Redesigning a two-helix face against an AsnC-type domain protein

Target, HTH asnC-type domain-containing protein from Pseudomonadota: MAKSLKSIDEFDRKILNIIQHDNSTPVREFAEKINLSLPAVAKRLQRLKTNGYVIHNKSILSPDLLGINNTIIVNVSVENEAVKELDEIRERFMKCPQIQHCYYVTGDIDFVLILAVKDMQEYERLTRELFFEGGNVRRFRTYVAMERVKSSQDLYLSAL
Starting binder, a 64-residue minibinder: MITKKEYNKIEMAILADFLNAYMDVAFKLAREGKISKKDAGEAWAELYQEKKKELDKIFKKYIK

Co-folded model of the target and the binder:
């Protein structure tokens, strides 16, 4: 790991934790919260960004207000795990904009997909494109999230 | 009584369980060479529409 625990101290961790929850926080507010001077916070923040600890700045959108509020989980088992065949199905899943997450996993299945869709009609169409017609799918199982109890990309930084 | 939003979620859950059962049979038949996966997907589209109509008809009286 090029970025070891030696590269991150307690102040860096606090800065990262603040920005992962609210990236609009003014630098002055950082200084107050973590008890550092403004120049010290600014220097650390610039270094953290330059070193790649902050990958993107994104907005979190409302699925409910936008009408894209149905989360569907799909477990997929492939027919053929050869490199070429896995690469084809990976690319297929990567190109599907309704797939928010695609994990190649250990265990009895091969992929776990998380989709955000408008309705069941959209999902029905996607099942035909991705699973019935797409090839290399031995089995898939669909779970509709009745509630998004928790959906977050946050990292638990206190474990560092 | 339930809202349209609540019913839509319930309907999706029922249709997903139906799809899971259908997929197990359809893909077994496809592995045996008795149908194609493309034909199975087209049949699913038809079954989906028929089942959705049945659910909507049955539950209409419970929706606000």
């Amino acid at each position: 790991m090029a970025k070891s625990l030696k590269s991150i101290d307690e102040f860096d961790r606090k800065i990262l934790n603040i920005i992962q929850h609210d990236n609009s926080t003014p630098v002055r507010e950082f200084a107050e919260k973590i008890n550092l001077s403004l120049p010290a916070v600014a220097k650390r923040l610039q270094r953290l960004k330059t070193n790649g600890y902050v990958i993107h700045n994104k907005s979190i959108l409302s699925p409910d207000l936008l009408g894209i509020n149905n989360t569907i989980i799909v477990n997929v088992s492939v027919e053929n795990e050869a490199v070429k065949e896995l690469d084809e199905i990976r690319e297929r899943f990567m190109k599907c904009p309704q797939i928010q997450h695609c994990y190649y996993v250990t265990g009895d299945i091969d992929f776990v997909l998380i989709l955000a869709v408008k309705d069941m009609q959209e999902y029905e169409r996607l099942t035909r494109e991705l699973f019935f017609e797409g090839g290399n799918v031995r089995r898939f199982r669909t779970y509709v999230a009745m509630e998004r109890v928790k959906s977050s990309q946050d990292l638990y930084l206190s474990a560092l | 009584m339930i809202t349209k939003k609540e019913y839509n979620k319930i309907e999706m859950a029922i249709l997903a369980d139906f799809l899971n059962a259908y997929m197990d049979v359809a893909f077994k038949l496809a592995r045996e060479g008795k149908i194609s996966k493309k034909d199975a997907g087209e049949a699913w589209a038809e079954l989906y529409q028929e089942k959705k109509k049945e659910l909507d008809k049955i539950f209409k009286k419970y929706i606000k």

Every structure and every binding effect described here is computed: treat them as a structure prediction model's reasonable guesses, since none has been measured in the laboratory.

The site on the target combines a helix, a set of strands and nearby loops. The helix offers Met120, Gln121, Tyr123, Glu124, Thr127, Arg128, Phe131 and Phe132. The strands add Asn70, Arg138, Arg139, Phe140, Arg141, Thr142 and Val144, and the loops bring Glu79, Asn136, Val137 and Met146. It is a greasy surface with a cluster of positive charge along one strand.

The binder meets it with two helices. On its first helix, Lys9, Met12 and Leu15 face target residues Asn70, Met146 and Met120, while Leu19, Tyr22 and Phe27 reach the target's phenylalanines. Asn20 and Asp24 address the strand carrying Arg139, Arg141 and Thr142. On its second helix, Lys37, Trp44, Ala45 and Tyr48 run from the target's Glu79 to its Met120. This starting design is the first baseline.

1. The first mutant carries L15K. Binder Leu15, on the first helix, lies against the target's Met120. The edit is predicted to diminish binding, so the baseline stays. Lys15 still rests on Met120, so the contact itself survives; a likely reason is that a charged side chain suits this nonpolar neighbor less well than leucine does.

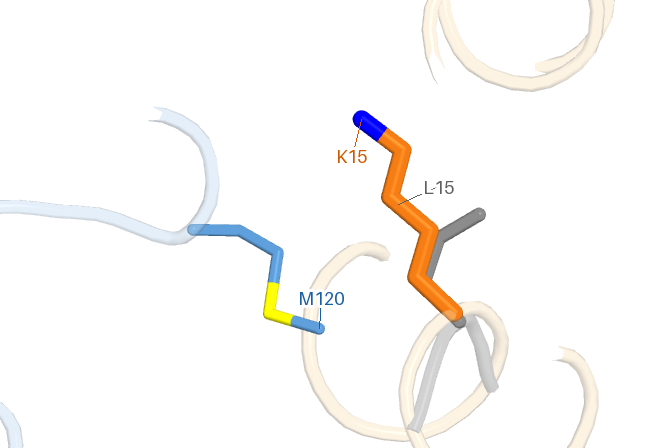
L15K in close-up, with the old binder side chain in gray, the new one in orange and the target's Met120 in blue. These views use one predicted model apiece and draw its polar contacts as dashes; some don't hold up in repeat predictions, and the text doesn't count them.

2. Next comes M23Q, further along the first helix. Binder Met23 sits against the target's Arg139 and Phe140. Predicted binding is essentially unchanged, and the baseline is kept. Gln23 stays on Phe140 and its side chain hydrogen-bonds to that residue's backbone, but the contact with Arg139 goes. Elsewhere, binder Arg31 now lies near the target's Arg138, which has the same charge. The polar gain and these losses may roughly cancel.

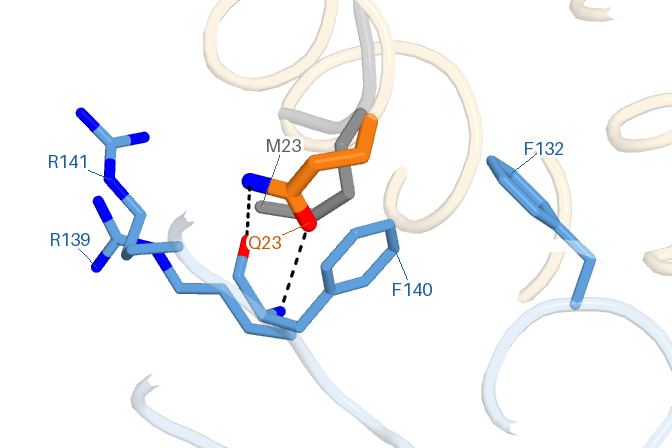
M23Q in close-up, with the target's Phe132, Arg139, Phe140 and Arg141.

3. The edit here is K9E, near the start of the first helix. Binder Lys9 hydrogen-bonds to the target's Asn70 and lies along Met146. With glutamate in its place, the modelled interaction gets weaker, and the baseline stands. Glu9 only grazes Met146 and no longer bonds to Asn70; binder Leu19 picks up Tyr123, which evidently does not compensate. The lost hydrogen bond is the simplest explanation.

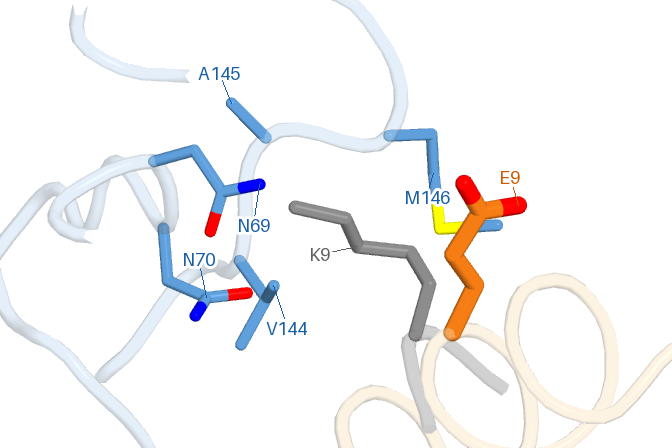
K9E in close-up, with the target's Asn69, Asn70, Val144, Ala145 and Met146.

4. Y48F removes a single hydroxyl from the second helix. Binder Tyr48 covers the target's Met120, Gln121 and Glu124, and its side chain hydrogen-bonds to the backbone of Gln121. The edit is predicted to boost binding, and this mutant becomes the baseline. Phe48 covers the same target residues without the hydrogen bond, while binder Lys9 gains one to the backbone of Ala145. Perhaps the ring's nonpolar contact matters more here than its hydroxyl.

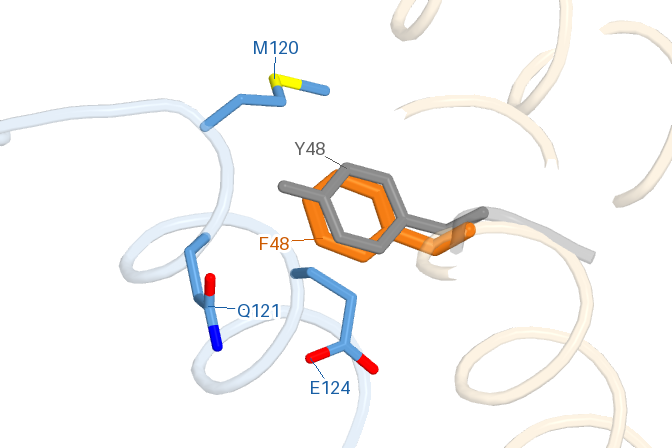
Y48F in close-up, with the target's Met120, Gln121 and Glu124.

5. This mutant pairs A13L with R31K, both on the first helix. Binder Ala13 lightly brushes the target's Val144 and Met146, and Arg31 comes marginally near Arg138. Predicted binding holds level, so the baseline remains. Neither Leu13 nor Lys31 settles into a lasting contact with the target, which fits two positions at the margin of the interface.

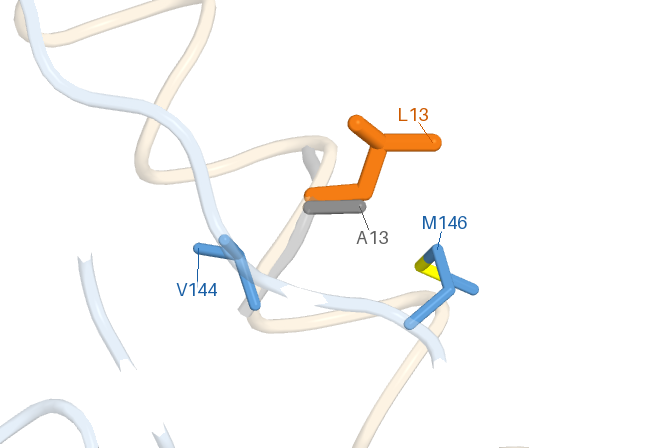
A13L in close-up, with the target's Val144 and Met146.

6. F27L and A45V are made together, one on each helix. Binder Phe27 nestles among the target's Phe132, Val137, Arg138 and Phe140, while Ala45 sits on Arg128. The modelled interaction gets much weaker, and the baseline is retained. The model can no longer place either new side chain against the target with confidence. Losing the aromatic ring at position 27 may be part of the cause, but the pair does not show how much each edit contributes.

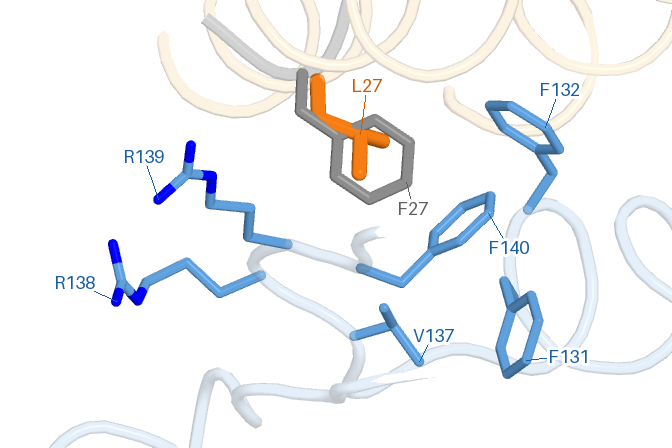
F27L in close-up, with the target's Phe131, Phe132, Val137, Arg138, Arg139 and Phe140.

7. N8V swaps a polar side chain for a nonpolar one near the start of the first helix. Binder Asn8 has no lasting contact with the target. Predicted binding barely moves, and the baseline carries on. Val8 makes no lasting contact either, so the result is what one would expect of a position outside the working interface.

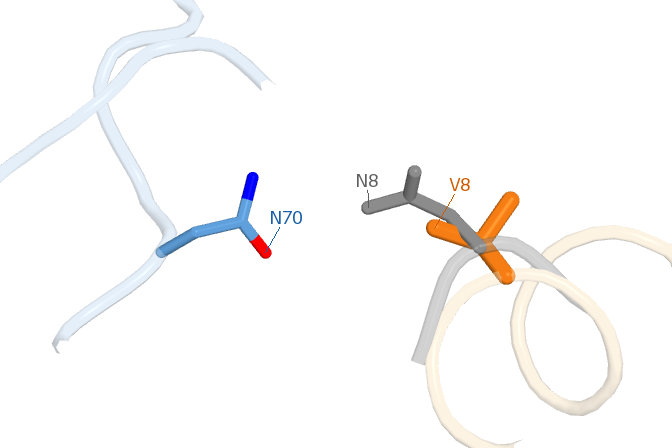
N8V in close-up, with the target's Asn70.

8. K9Y returns to binder position 9. In the current baseline Lys9 hydrogen-bonds to the target's Asn70 and to the backbone of Ala145, and lies against Met146. The edit is predicted to diminish binding, leaving the baseline in place. Tyr9 keeps Met146 but neither hydrogen bond. As with glutamate at this position, the missing polar contacts are a plausible reason.

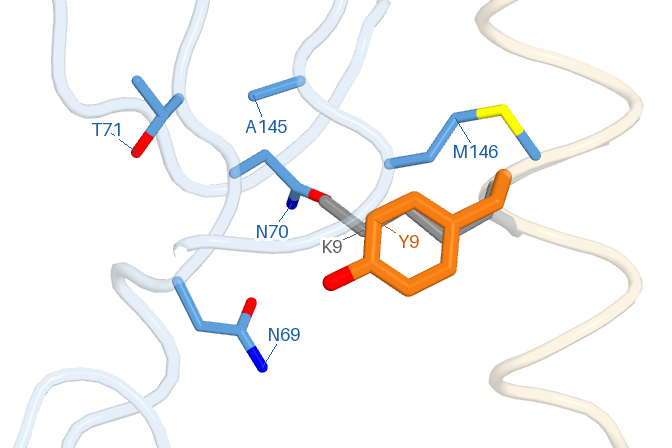
K9Y in close-up, with the target's Asn69, Asn70, Thr71, Ala145 and Met146.

9. M12L exchanges one nonpolar side chain for another on the first helix. Binder Met12 touches the target's Asn70, Ile72, Met120 and Val144. The modelled interaction gets weaker, and the baseline does not change. Leu12 retains Asn70, Met120 and Val144 but gives up Ile72, while binder Lys9 gains a hydrogen bond to the backbone of Asn69. The branched leucine may simply fit this spot less well than the flexible methionine.

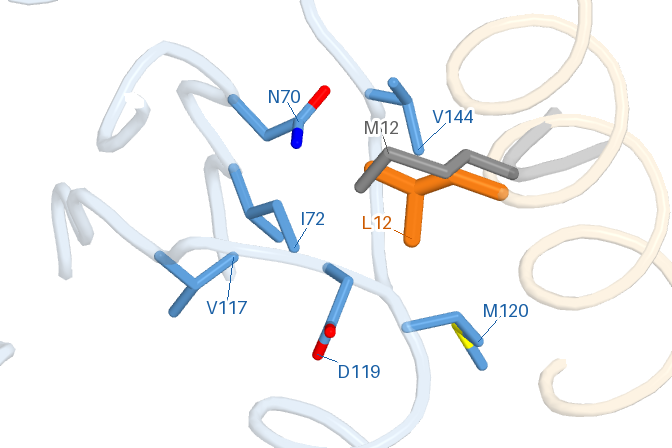
M12L in close-up, with the target's Asn70, Ile72, Val117, Asp119, Met120 and Val144.

10. D24E and W44Q come as a pair, one on each helix. Binder Asp24 forms salt bridges with the target's Arg139 and Arg141; binder Trp44 lies on Glu124 and Phe132. Together they are predicted to boost binding, and the mutant becomes the new baseline. Glu24 keeps the salt bridge with Arg139 only. Gln44 still touches Glu124 and Phe132 and adds hydrogen bonds to Glu124 and Thr127, while the backbone of binder Ala45 also bonds to Glu124. There are costs: Lys9 loses its bond to Asn70, Ala16 leaves Thr142, and Leu19 trades Phe132 for Tyr123. Glutamine's ability to hydrogen-bond in this polar stretch may help, though the edits are not separated.

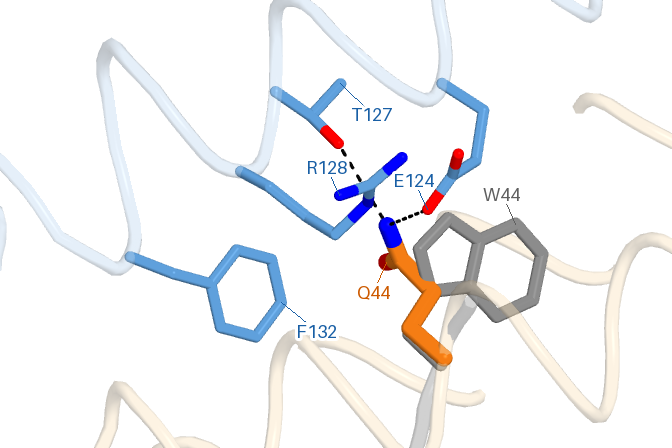
W44Q in close-up, with the target's Glu124, Thr127, Arg128 and Phe132.

11. K9Y is now joined by M12F. In this baseline binder Lys9 rests on the target's Met146, and Met12 on Asn70, Met120 and Val144. The pair is predicted to diminish binding, so the baseline stays put. Tyr9 and Phe12 touch the same target residues as their predecessors, so the contacts do not explain the loss. Nor does the pair say which edit is to blame, though K9Y also weakened the earlier baseline alone.

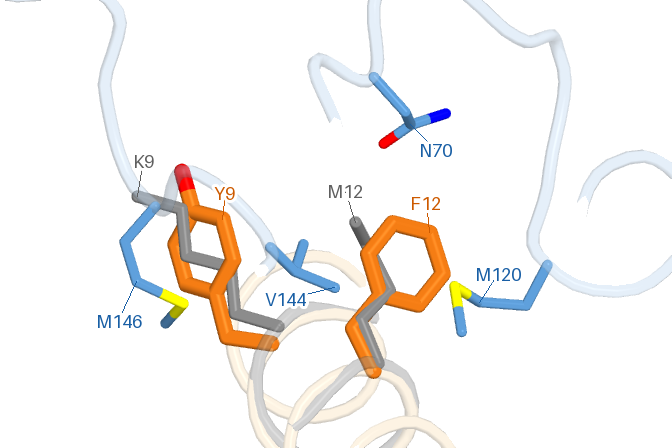
M12F and K9Y in close-up, with the target's Asn70, Met120, Val144 and Met146.

12. K37W and Q49N both alter the second helix. Binder Lys37 forms a salt bridge with the target's Glu79, hydrogen-bonds to the backbone of Val137 and lies on Phe132; binder Gln49 only skims Gln121. Predicted binding comes out level, and the baseline holds. Trp37 keeps Phe132 alone, and Asn49 has no lasting contact. Binder Phe27 gains Phe131 and Lys38 gains Glu133. Aromatic contact at position 37 may stand in for the lost charge pairing.

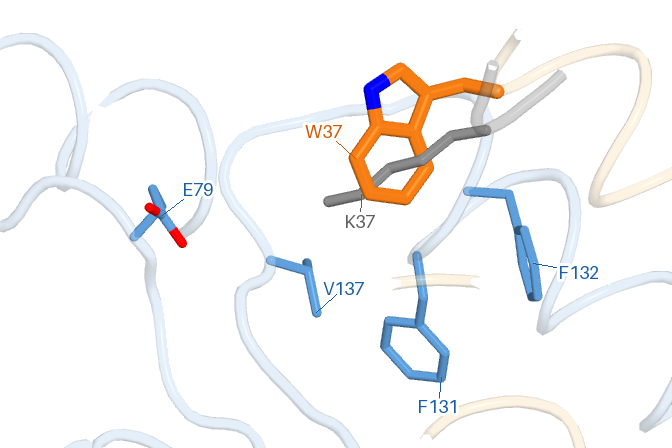
K37W in close-up, with the target's Glu79, Phe131, Phe132 and Val137.

13. M23Q is tried again, now on the baseline that carries Glu24, Gln44 and Phe48. Binder Met23 again lies on the target's Arg139 and Phe140. Once more predicted binding shows no real change, and the baseline is kept. Gln23 hydrogen-bonds to the backbone of Phe140 and stays against its ring. Binder Glu24 settles more fully on Arg139 and Phe27 reaches Phe131, but Gln44 drops its packing on Glu124. Again, gains and losses appear to offset.

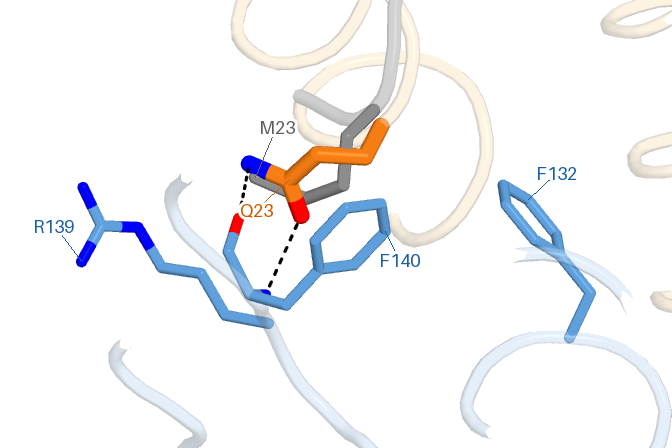
M23Q on the later baseline in close-up, with the target's Phe132, Arg139 and Phe140.

14. N20S and E24D fall one helical turn apart on the first helix. Binder Asn20 touches the target's Arg141 and Thr142 and hydrogen-bonds to the backbone of Thr142; Glu24 holds its salt bridge with Arg139. The modelled interaction gets far weaker, and the baseline is unchanged. Neither Ser20 nor Asp24 can be placed with confidence. Aspartate served at position 24 in the starting design, so the shorter Ser20 is a reasonable suspect, but the edits were not tested apart.

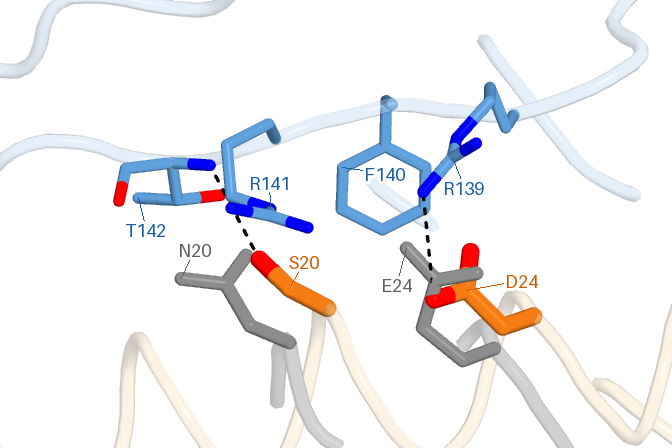
N20S and E24D in close-up, with the target's Arg139, Phe140, Arg141 and Thr142.

15. E42K reverses a charge on the second helix. Binder Glu42 makes only glancing contact with the target's Arg128. Predicted binding stays about where it was, as does the baseline. Lys42 is just as peripheral, which may be why even a reversed charge near an arginine has little effect.

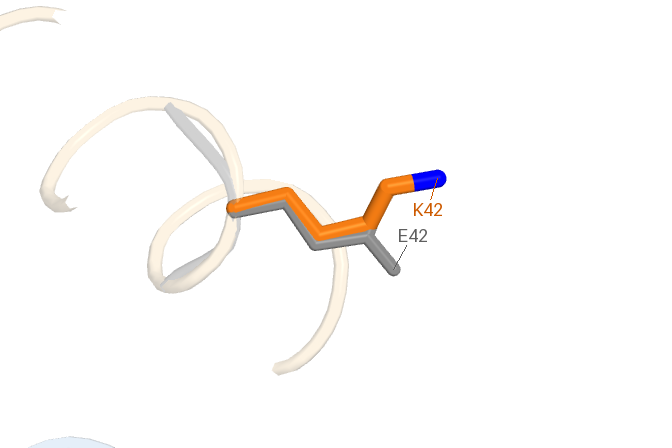
E42K in close-up, where no target residue is near enough to be drawn.

16. M12A is combined with M23Q. Binder Met12 lies on the target's Asn70, Met120 and Val144, and Met23 on Arg139 and Phe140. The pair is predicted to boost binding, and this mutant takes over as the baseline. Ala12 keeps Met120 and Val144 but releases Asn70; Gln23 again bonds to the backbone of Phe140. Binder Ala16 regains Thr142 and Glu24 packs against Arg139, while Gln44 leaves Glu124's side. Since M23Q alone made no difference on the same baseline, the improvement points to M12A, by itself or in combination; a smaller side chain may fit better here.

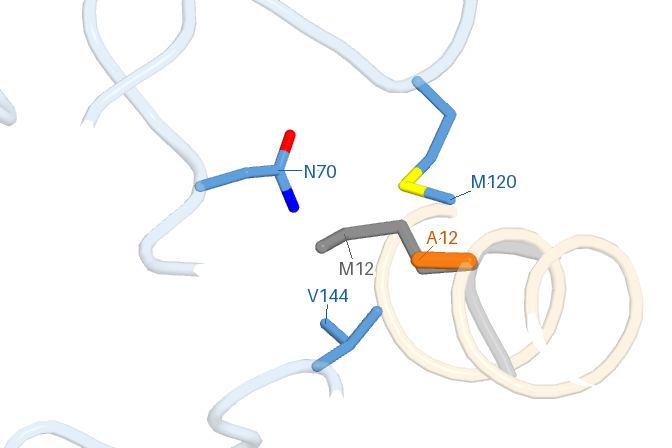
M12A in close-up, with the target's Asn70, Met120 and Val144.

17. L19I goes in alongside Q49N. Binder Leu19 lies against the target's Tyr123, and Gln49 lightly meets Gln121. Predicted binding is much the same, and the baseline remains. Ile19 keeps Tyr123 and adds Phe140, Asn49 is as marginal as before, and binder Ala16 loses Thr142. Leucine and isoleucine are similar in size and greasiness, so a small effect is unsurprising.

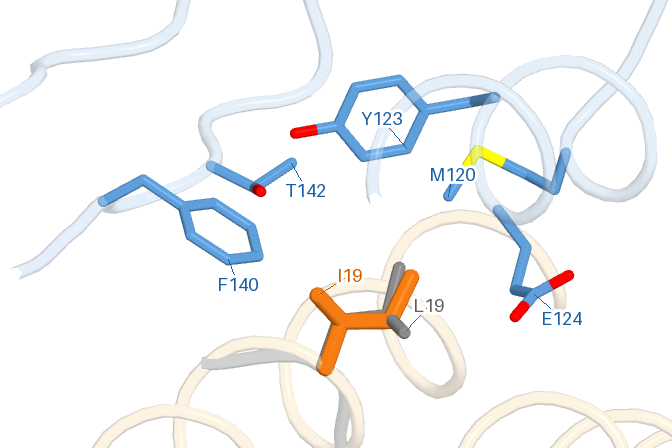
L19I in close-up, with the target's Met120, Tyr123, Glu124, Phe140 and Thr142.

18. L19I appears again, this time with K37F. Binder Leu19 rests on the target's Tyr123; Lys37 pairs with Glu79, bonds to the backbone of Val137 and lies on Phe132. The model sees no clear shift in binding, so the baseline stands. Ile19 touches Tyr123, Glu124 and Phe140, while Phe37 keeps only Phe132. Gln44 regains Glu124, and binder Arg31 no longer crowds Arg138. As with tryptophan, an aromatic ring on Phe132 may make up for the lost polar contacts.

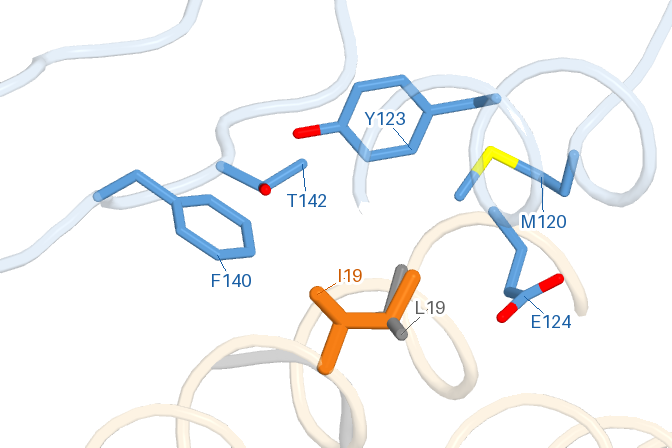
L19I beside K37F in close-up, with the target's Met120, Tyr123, Glu124, Phe140 and Thr142.

The best design is therefore the mutant from paragraph 16, which joins M12A, M23Q, D24E, W44Q and Y48F. It is predicted to bind much more strongly than the starting design, and its modelled interface is confident.

Final binder: MITKKEYNKIEAAILADFLNAYQEVAFKLAREGKISKKDAGEAQAELFQEKKKELDKIFKKYIK

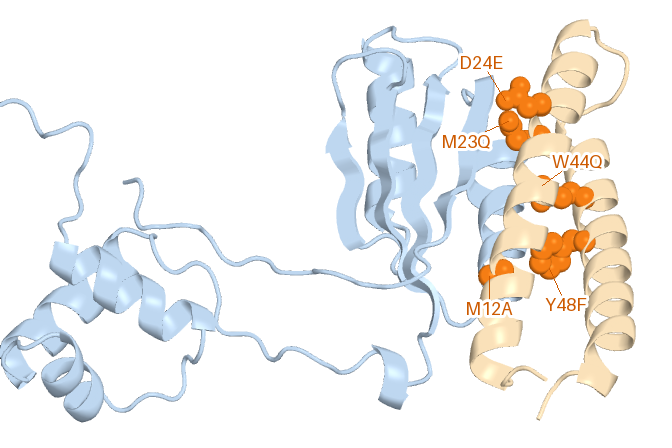
The whole final complex, with the target in pale blue, the binder in pale orange and the side chains that differ from the start as orange spheres.

What this target wants, as far as the predictions go, is a mostly nonpolar face with polar groups at particular points. On the binder's first helix, they favor lysine at position 9, since glutamate and tyrosine each weaken the modelled interaction alone. Position 12, facing the target's Met120 and Val144, seems to prefer a small side chain: leucine does worse than methionine, and alanine features in the best design, though only alongside Gln23. Position 15 should stay nonpolar beside Met120; lysine there is a poor choice.

Further along, Asn20 and a large aromatic at position 27 look worth keeping. Both were changed only in pairs, but each pair costs a great deal. An acid at position 24 suits the target's Arg139 and Arg141; whether glutamate beats aspartate is unresolved. Position 23 accepts methionine or glutamine, and position 19 appears to accept leucine or isoleucine.

On the second helix, phenylalanine at position 48 is favored over tyrosine across Met120, Gln121 and Glu124. Glutamine at position 44 can hydrogen-bond to Glu124 and Thr127, although its benefit was seen only together with Glu24. Position 37 seems to tolerate either lysine, which pairs with Glu79, or an aromatic on Phe132. Ala45 is best left alone until its valine edit is tested by itself. Positions 8 and 42 offer little leverage, and 13, 31 and 49 probably little more. The predictions favor spending effort on the central contacts and avoiding misplaced charge, lost hydrogen bonds at position 9 and unneeded bulk at position 12.